The target is a DUF4160 domain-containing protein from Pseudomonadota.

Target sequence: MPTLATFSTFVIRMYFEDHNPPHVHVVGPEFAAKVVIADGRVIRGALPARAEREAADWIAANRALLMAKWAEFQ

Starting antibody Fv, with heavy (HC) and light (LC) chains each numbered sequentially: VH: QVQLKESGPGLVAPSQSLSITCTVSGFSVTSIIASWIRQPPGKGLEWLGVITKAGTAYYNSAFLSRLSISKDNSKSQVFLKMNSLQTDDTAIYYCVRRLSGSSVVWGAGTTVTVSS VL: DVLMTQTPLSLPVSLGDQASISCRSSQSLGDPLEPGFLEWYLQKPGQSPQLLIYKVSNRASGVPDRFSGSGSGTDFTLKINRVEAEDLGLYYCFQNFDYSHTFGGGTKLEIK

Here is the predicted structure of the unmutated complex.
């Protein structure tokens, strides 16, 4: 199971052979969103404001790692 | 039109190593992705592993200690090596590549028989 | 690893029947935004397998619309509406959700 990070109210996952653009899934008990790695924007679903900020900050801090992991999963 | 062709040894003695080459043709490829799948006689499909564009390989955990997948992008080839063969490694070995979400190409397979 | 359990192991039919094949996974193959990372393959006698369905319900290129996939979470179904002779063979479900991908055990679709 490709969980990349765990937060208090959500996890960040990446799936094999997923479609472009490069993205991660932010999944909580009552919410889920697809978030673009390059700029942190939500392209599907919705996040609470706090989860969106926390996920975007973590993605920005780990962008190179996430893009490398995306390439591995393709 | 993309084609995959497996080339292997046919007959291998127990305890020896297996080497199979998959050659990809019909497409200009700068980086090759391929999976390996086998099918023992009269049995189901068994996924062995994959090599990614980046050259990272992922393996079926049951084979992790004796299986190696590598590639040569300049020759459009993907390689399977399996050590310590036993008779239950007798199977048809396939290389497989996804072209798109809706399209997957399988080779015709190469039969490997492990027998003394 | 994710265990994939297919039922039935053998499915005898008459031509024109509806056929239904079940696949169950030991863990969820997706999340709320994805129906799942589950595929169906057909291996006709003497041939290499071919992709029928990807991501649970999407037909691969050239697959007739009498084939349909459904399900989510851990339970998935392949249906064949009005079985034809060319549909006979071995059917496999396949998960590509986990690092170690796995096939189901297979279902043989055959004439009664």
């Amino acid at each position: 199971m490709p969980t990349l990070a765990t937060f208090s109210t959500f996890v960040i996952r990446m799936y094999f052979e997923d479609h472009n653009p490069p993205h991660v899934h932010v999944v909580g008990p009552e919410f889920a969103a697809k978030v673009v790695i390059a700029d942190g924007r939500v392209i599907r679903g919705a996040l609470p404001a706090r989860a969106e900020r926390e996920a975007a900050d973590w993605i920005a801090a780990n962008r190179a790692l996430l893009m490398a992991k995306w390439a591995e999963f393709q | 039109q993309v084609q995959l062709k497996e080339s292997g040894p046919g007959l291998v003695a127990p305890s020896q190593s297996l080497s199979i080459t998959c050659t990809v043709s019909g497409f200009s490829v700068t980086s090759i992705i391929a999976s390996w799948i086998r099918q023992p006689p009269g049995k189901g499909l068994e996924w062995l592993g994959v090599i990614t564009k980046a050259g990272t390989a992922y393996y079926n955990s049951a084979f992790l200690s004796r299986l190696s997948i590598s590639k040569d992008n300049s020759k459009s080839q993907v390689f399977l090596k399996m050590n310590s063969l036993q008779t239950d490694d007798t199977a048809i070995y396939y290389c497989v590549r996804r072209l798109s979400g809706s399209s997957v190409v399988w080779g015709a397979g190469t039969t490997v028989t492990v027998s003394s | 690893d994710v265990l994939m359990t297919q039922t039935p192991l053998s499915l005898p039919v008459s031509l024109g029947d509806q056929a239904s094949i079940s696949c169950r996974s030991s863990q969820s193959l997706g999340d709320p935004l994805e129906p799942g990372f589950l595929e169906w393959y057909l291996q006709k006698p003497g041939q290499s397998p071919q992709l029928l369905i990807y991501k649970v319900s999407n037909r691969a290129s050239g697959v007739p619309d009498r084939f349909s996939g459904s399900g989510s979470g851990t339970d998935f179904t392949l249906k064949i509406n009005r079985v034809e002779a060319e549909d006979l063979g071995l059917y496999y479900c396949f998960q590509n959700f986990d690092y170690s991908h796995t096939f189901g055990g297979g279902t043989k679709l055959e004439i009664k």

All structures and binding effects here are computed predictions, not experimental measurements.

The first design combined LC Phe97Tyr with LC Asp98Tyr and ranked worse than the starting antibody. LC Phe97 had rested against the target's Met1 and Tyr15, while LC Asp98 hydrogen-bonded to the Met1 backbone. The variant could not be placed reliably, so crowding near the target's N-terminus was only a possible explanation.

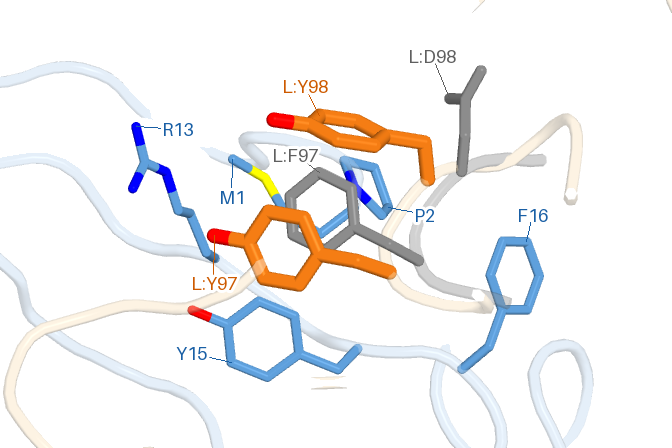
LC Phe97Tyr and LC Asp98Tyr near target Met1 and Tyr15, with old side chains in gray, new ones in orange and target residues in blue. Only one of the repeated predictions is pictured each time, with dashes for its possible hydrogen bonds; only those that persist from model to model count as bonds in the text.

With LC Gln27Met and LC Asp98Glu, predicted binding was essentially unchanged. LC position 27 had no lasting contact with the target as either residue. The longer glutamate kept the hydrogen bond to the target's Met1 backbone and also leaned on that residue, suggesting that either acid could serve. The starting antibody remained the incumbent.

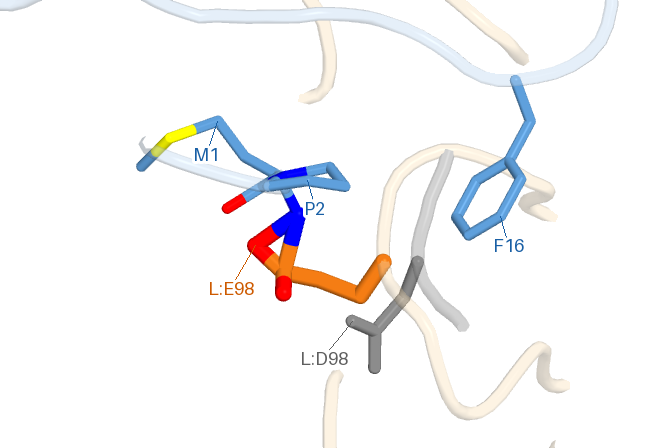
LC Asp98Glu beside target Met1, Pro2 and Phe16.

LC Leu33Glu together with LC Glu34Asp underperformed in silico. The leucine had covered the target's Ala32, Ala33, Lys34 and Arg44, and the glutamate had formed a salt bridge with Lys34. No dependable binding geometry emerged, although charging a greasy contact and shortening its acidic neighbor could both have been costly.

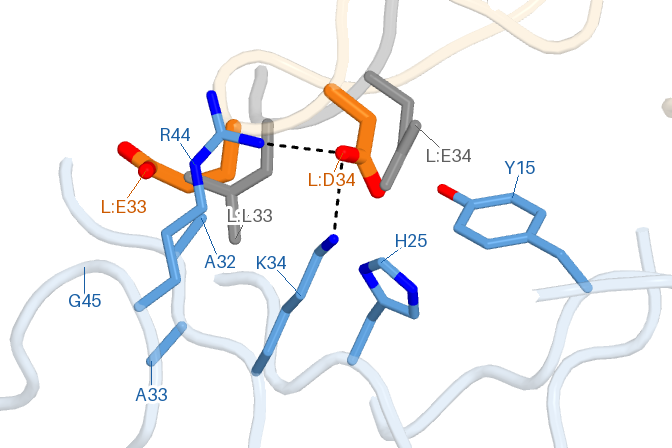
LC Leu33Glu and LC Glu34Asp with target Ala32, Ala33, Lys34 and Arg44.

LC Pro32Leu and LC Phe37Trp produced a better predicted binder, which became the incumbent. Where proline had touched the target's Ala32, leucine reached Glu30 and Phe31, and tryptophan kept the aromatic contact with Tyr15. LC Glu34 gained a salt bridge to target Arg44 and no longer sat close to the like-charged Asp18. A resettled CDR-L1 loop may have been responsible, though neither substitution was tested alone.

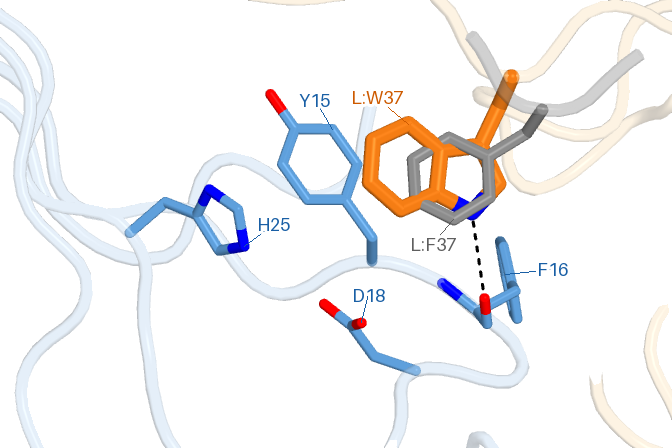
LC Phe37Trp among target Tyr15, Phe16, Asp18 and His25.

The design carrying HC Ser100Gln and LC Gly30Ala ranked worse. The glutamine only grazed the target's His19, where serine had made no stable contact, and the alanine lost glycine's faint contacts with Arg13 and Tyr15. Such small changes explained little, though the loop may have needed glycine's flexibility.

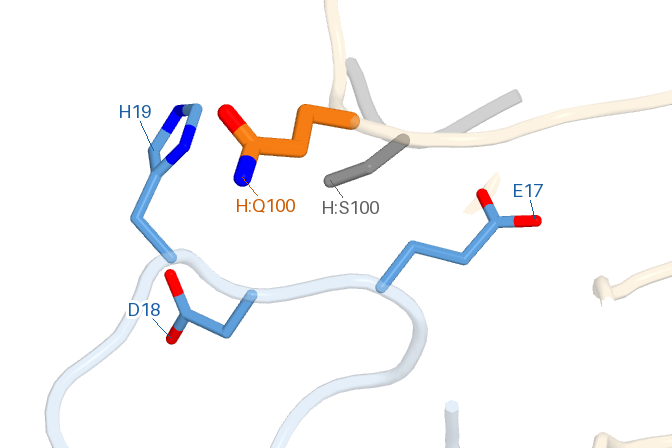
HC Ser100Gln near target Glu17, Asp18 and His19.

Predicted binding was weaker with HC Tyr58Asp, LC Leu33Ile and LC Lys55Gly. The tyrosine had lain against the target's Phe16 and Phe73 and hydrogen-bonded to Glu72, whereas aspartate merely brushed Phe16. Glycine removed a salt bridge to target Asp18, and isoleucine kept most of leucine's contacts but missed Gly45. The lost ring and charge pair seemed the likelier costs.

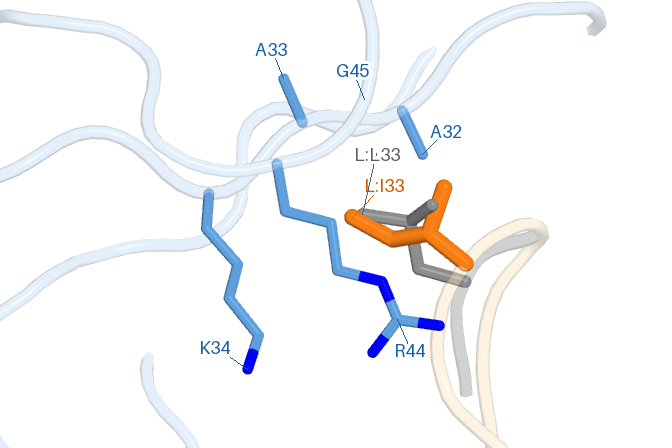
LC Leu33Ile beside target Ala32, Ala33, Arg44 and Gly45.

LC Leu32Phe, LC Glu34Trp and LC Tyr99Arg made a poorer predicted binder. Phenylalanine spread further, adding the target's Pro29 and Ala32. Tryptophan, however, gave up the salt bridges to Lys34 and Arg44 without finding another partner, and arginine kept Phe16 but lost Phe73. The extra surface apparently could not make up for the lost charge pairing and aromatic contact.

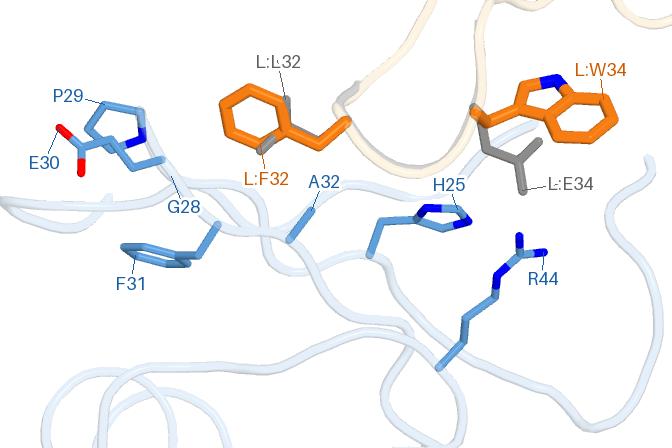
LC Leu32Phe and LC Glu34Trp with target Pro29, Glu30, Phe31, Ala32 and Arg44.

Pairing LC Leu32Lys with LC Leu33Glu also underperformed in silico. Lysine added a hydrogen bond to the target's Glu30 backbone, and glutamate formed a salt bridge with Arg44, but the Ala33 contact and the backbone hydrogen bond to Arg44 disappeared. Charged groups must shed water to enter an interface, and the new bonds may not have repaid that cost.

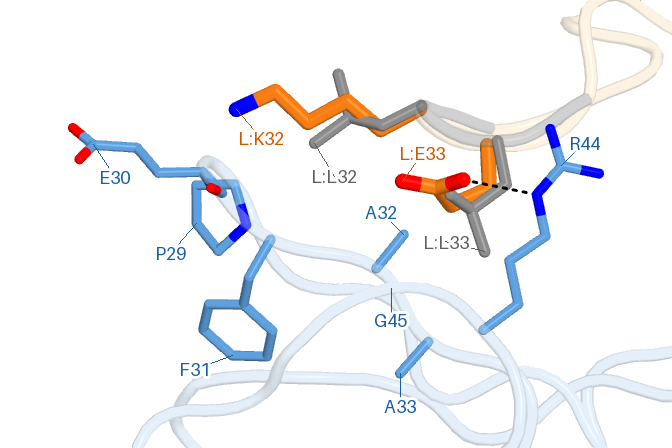
LC Leu32Lys and LC Leu33Glu near target Glu30, Phe31, Ala33 and Arg44.

A design with LC Phe97His and LC Asp98Asn ranked below the incumbent. Histidine still met the target's Met1 and Tyr15, but with a smaller, more polar ring. Asparagine touched Met1 without bonding to its backbone, and LC Asp31 lost its hydrogen bond to target His25. An acid may suit LC position 98 because a free N-terminus can carry positive charge.

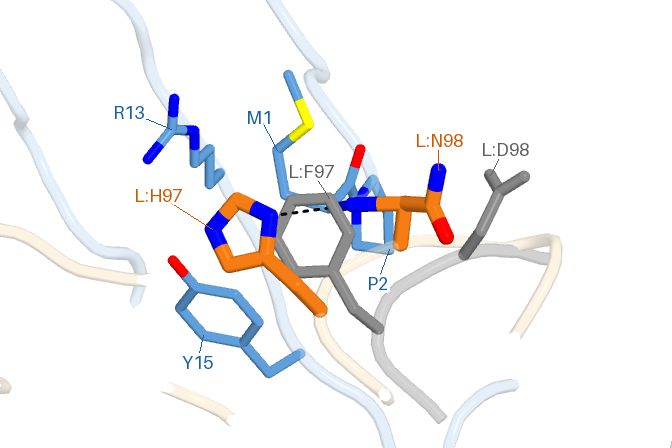
LC Phe97His and LC Asp98Asn beside target Met1, Pro2 and Tyr15.

HC Thr52Val and LC Asp31Glu weakened predicted binding. Valine resembles threonine in shape but lacks its hydroxyl, and it stayed against the target's Glu72 while losing the hydrogen bond to that residue's backbone. The longer glutamate kept the bond to His25 but dropped the one to Tyr15. Either loss could have mattered.

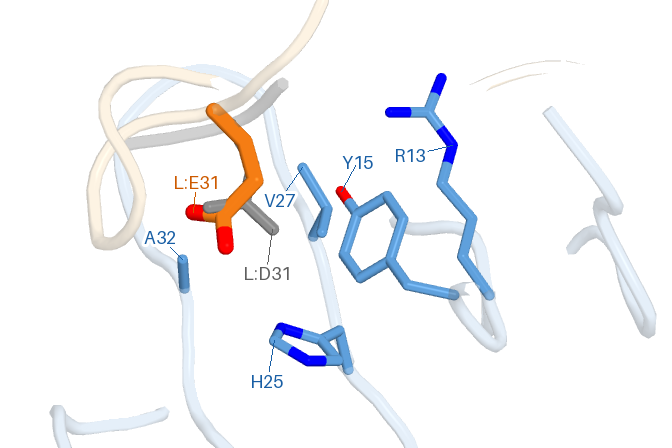
LC Asp31Glu with target Tyr15, His25 and Val27.

The combination of HC Ile33Trp, LC Phe97Tyr and LC Asp98Arg ranked worse. Tryptophan traded the target's Gln74 for Phe16, Glu72 and Phe73, and tyrosine kept its neighbors while adding a main-chain hydrogen bond with Met1. Arginine, though, lost the acid's bond to Met1 and hardly engaged the target, while HC Tyr58 came away from Phe16. A positive charge near the N-terminus may have offset the gains.

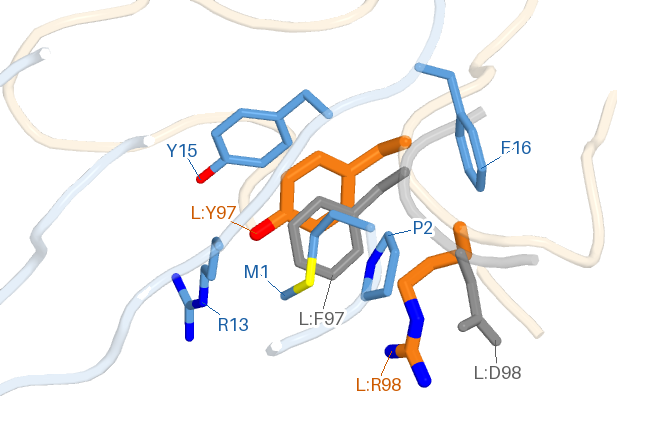
LC Phe97Tyr and LC Asp98Arg near target Met1, Tyr15 and Phe16.

HC Ser31Asn with HC Thr52Ser outperformed the incumbent in silico by a wide margin and replaced it. HC position 31 had no consistent target contact before or after. Serine, unlike the earlier valine, retained a hydroxyl and the hydrogen bond to the target's Glu72 backbone. Elsewhere, LC Trp37 reached target Asp18, and HC Tyr58 lost its bond to Glu72. These shifts did not account for so large a gain.

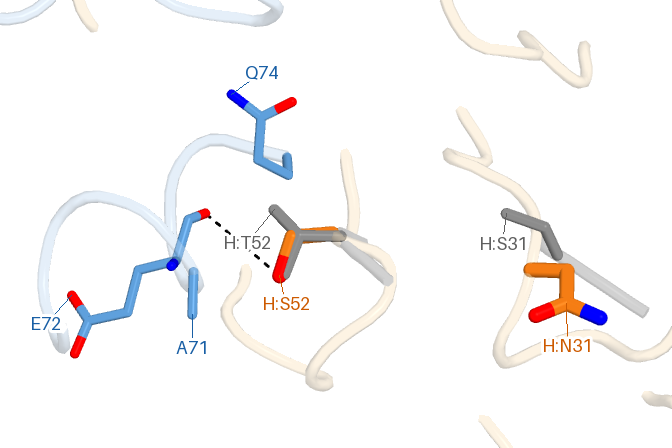
HC Ser31Asn and HC Thr52Ser with target Ala71, Glu72 and Gln74.

HC Ser52Phe, LC Asn96Trp and LC Tyr99Phe gave a poorer predicted binder. The ring at HC position 52 met the target's Phe16, Phe73 and Gln74 but forfeited the Glu72 backbone bond. Tryptophan exchanged a hydrogen bond to Glu17 for nonpolar contact with Phe16 and Glu17, while LC Phe99 kept tyrosine's neighbors. HC Thr56, HC Tyr58 and HC Arg98 all lost contacts, hinting that the added bulk displaced them.

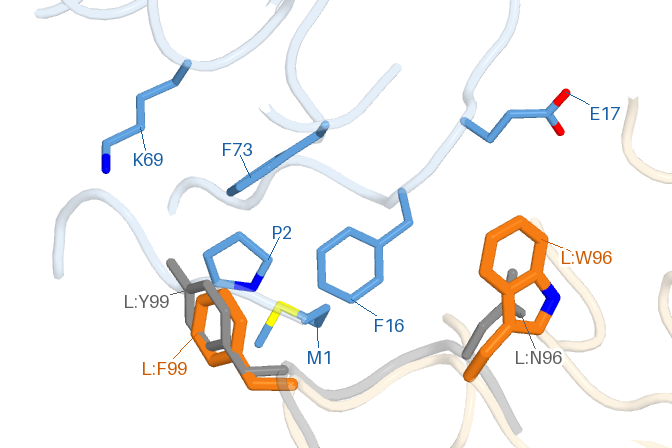
LC Asn96Trp and LC Tyr99Phe near target Pro2, Phe16, Glu17 and Phe73.

Predicted binding was stronger with HC Ala54Val, HC Gly101Thr and LC Asn96Arg, making this design the incumbent. Valine settled against Ala71 and Glu72 in the target's C-terminal helix, which alanine had scarcely reached. Arginine bonded to the Phe16 backbone in place of asparagine's bond to Glu17, and HC position 101 stayed clear of the target. HC Val50 picked up Phe16 and HC Tyr58 regained its Glu72 bond, though LC Asp31 lost its bond to Tyr15. A snugger fit around the helix and Phe16 plausibly helped.

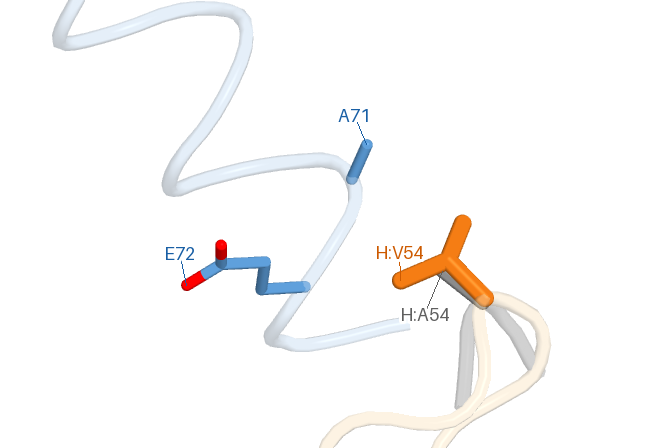
HC Ala54Val beside target Ala71 and Glu72.

HC Val50Tyr plus LC Leu33Ile ranked far worse. Tyrosine left the target's Phe16 for Glu17 and the Gln74 backbone, and isoleucine again missed Gly45. Hydrogen bonds from HC Tyr58 to target Glu72 and from LC Tyr99 to the Pro2 backbone also vanished, suggesting that the larger residue had disturbed the fit across both chains.

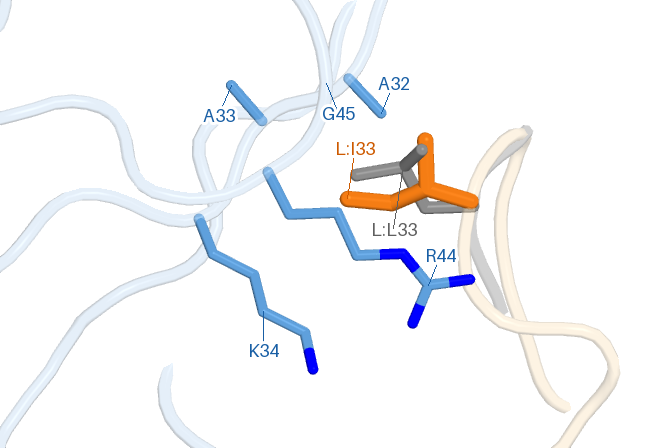
LC Leu33Ile with target Ala32, Ala33, Arg44 and Gly45.

With HC Lys53Arg and LC Phe97Tyr, predicted binding was much weaker. Arginine preserved lysine's contacts with the target's Gln74. Tyrosine, however, held only Tyr15, where phenylalanine had also touched Met1, Pro2 and Arg13, and LC Tyr99 lost its bonds to the Pro2 and Met14 backbones. Every design with LC Tyr97 had ranked worse, so the hydroxyl may fit poorly, although it was never tested alone.

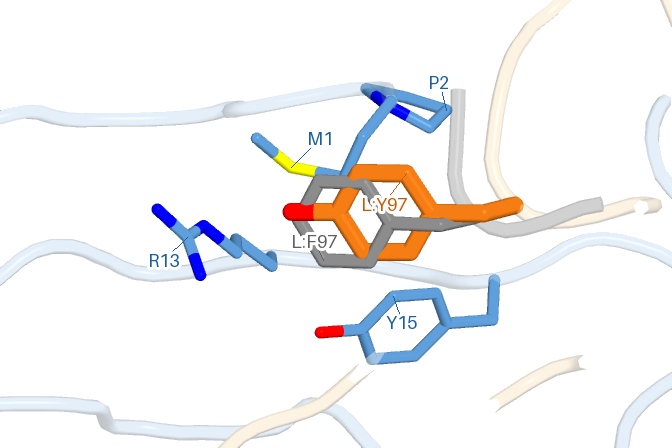
LC Phe97Tyr among target Met1, Pro2, Arg13 and Tyr15.

HC Thr56Asp and LC Asp31Tyr underperformed heavily in silico. The threonine had rested on the target's Glu72 and the aspartate on Val27. The modelled complex was too uncertain to read, but an acid facing Glu72 could have been repelled, and tyrosine may have been too large.

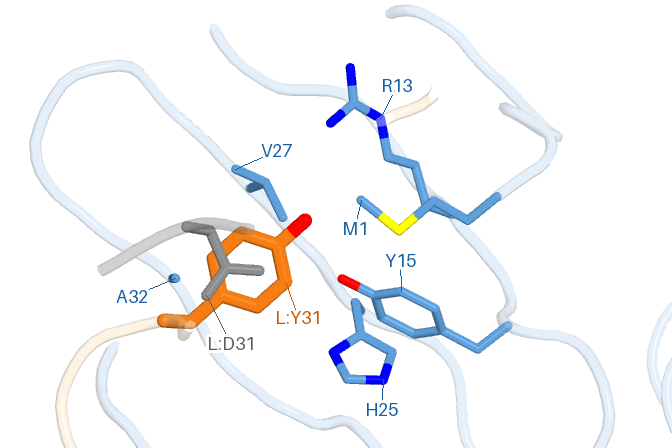
LC Asp31Tyr near target Tyr15, His25 and Val27.

The best design overall carried HC Ser31Asn, HC Thr52Ser, HC Ala54Val, HC Gly101Thr, LC Pro32Leu, LC Phe37Trp and LC Asn96Arg. It ranked far better than the start, and its interface was predicted with confidence.

Final sequence: VH: QVQLKESGPGLVAPSQSLSITCTVSGFSVTNIIASWIRQPPGKGLEWLGVISKVGTAYYNSAFLSRLSISKDNSKSQVFLKMNSLQTDDTAIYYCVRRLSTSSVVWGAGTTVTVSS VL: DVLMTQTPLSLPVSLGDQASISCRSSQSLGDLLEPGWLEWYLQKPGQSPQLLIYKVSNRASGVPDRFSGSGSGTDFTLKINRVEAEDLGLYYCFQRFDYSHTFGGGTKLEIK

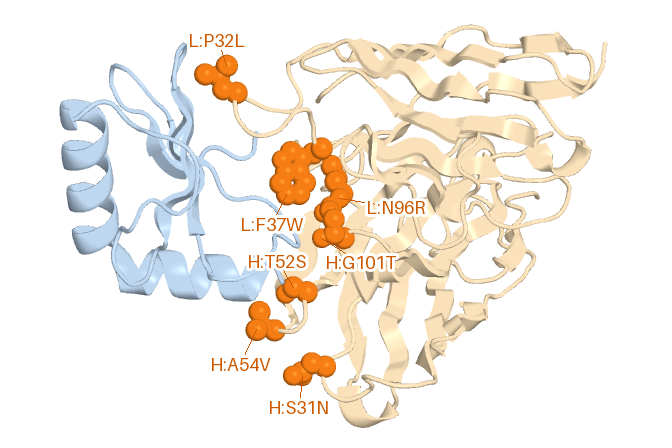
The final complex, with the target in pale blue, the binder in pale orange and side chains that differ from the start as orange spheres.

The predictions favored aromatic cover for the target's Met1, Pro2, Tyr15, Phe16 and Phe73, supplied by LC Trp37, LC Phe97, LC Tyr99 and HC Tyr58. Near the target's C-terminal helix they favored compact residues: a small hydroxyl at HC position 52 for the Glu72 backbone, and valines at HC positions 50 and 54. Leucines at LC positions 32 and 33 suited the patch around target Phe31, Ala32 and Arg44. The favored polar partners were an acid at LC position 98 for Met1, LC Glu34 for Lys34, HC Arg98 for Glu17 and LC Arg96 for the Phe16 backbone.

Designs fared worse in silico when they charged the leucine pair, put rings at HC positions 50 or 52, enlarged LC Asp31, made LC Phe97 more polar, removed the acid at LC position 98 or placed one beside target Glu72. Because substitutions always came in groups, these preferences remained inferences.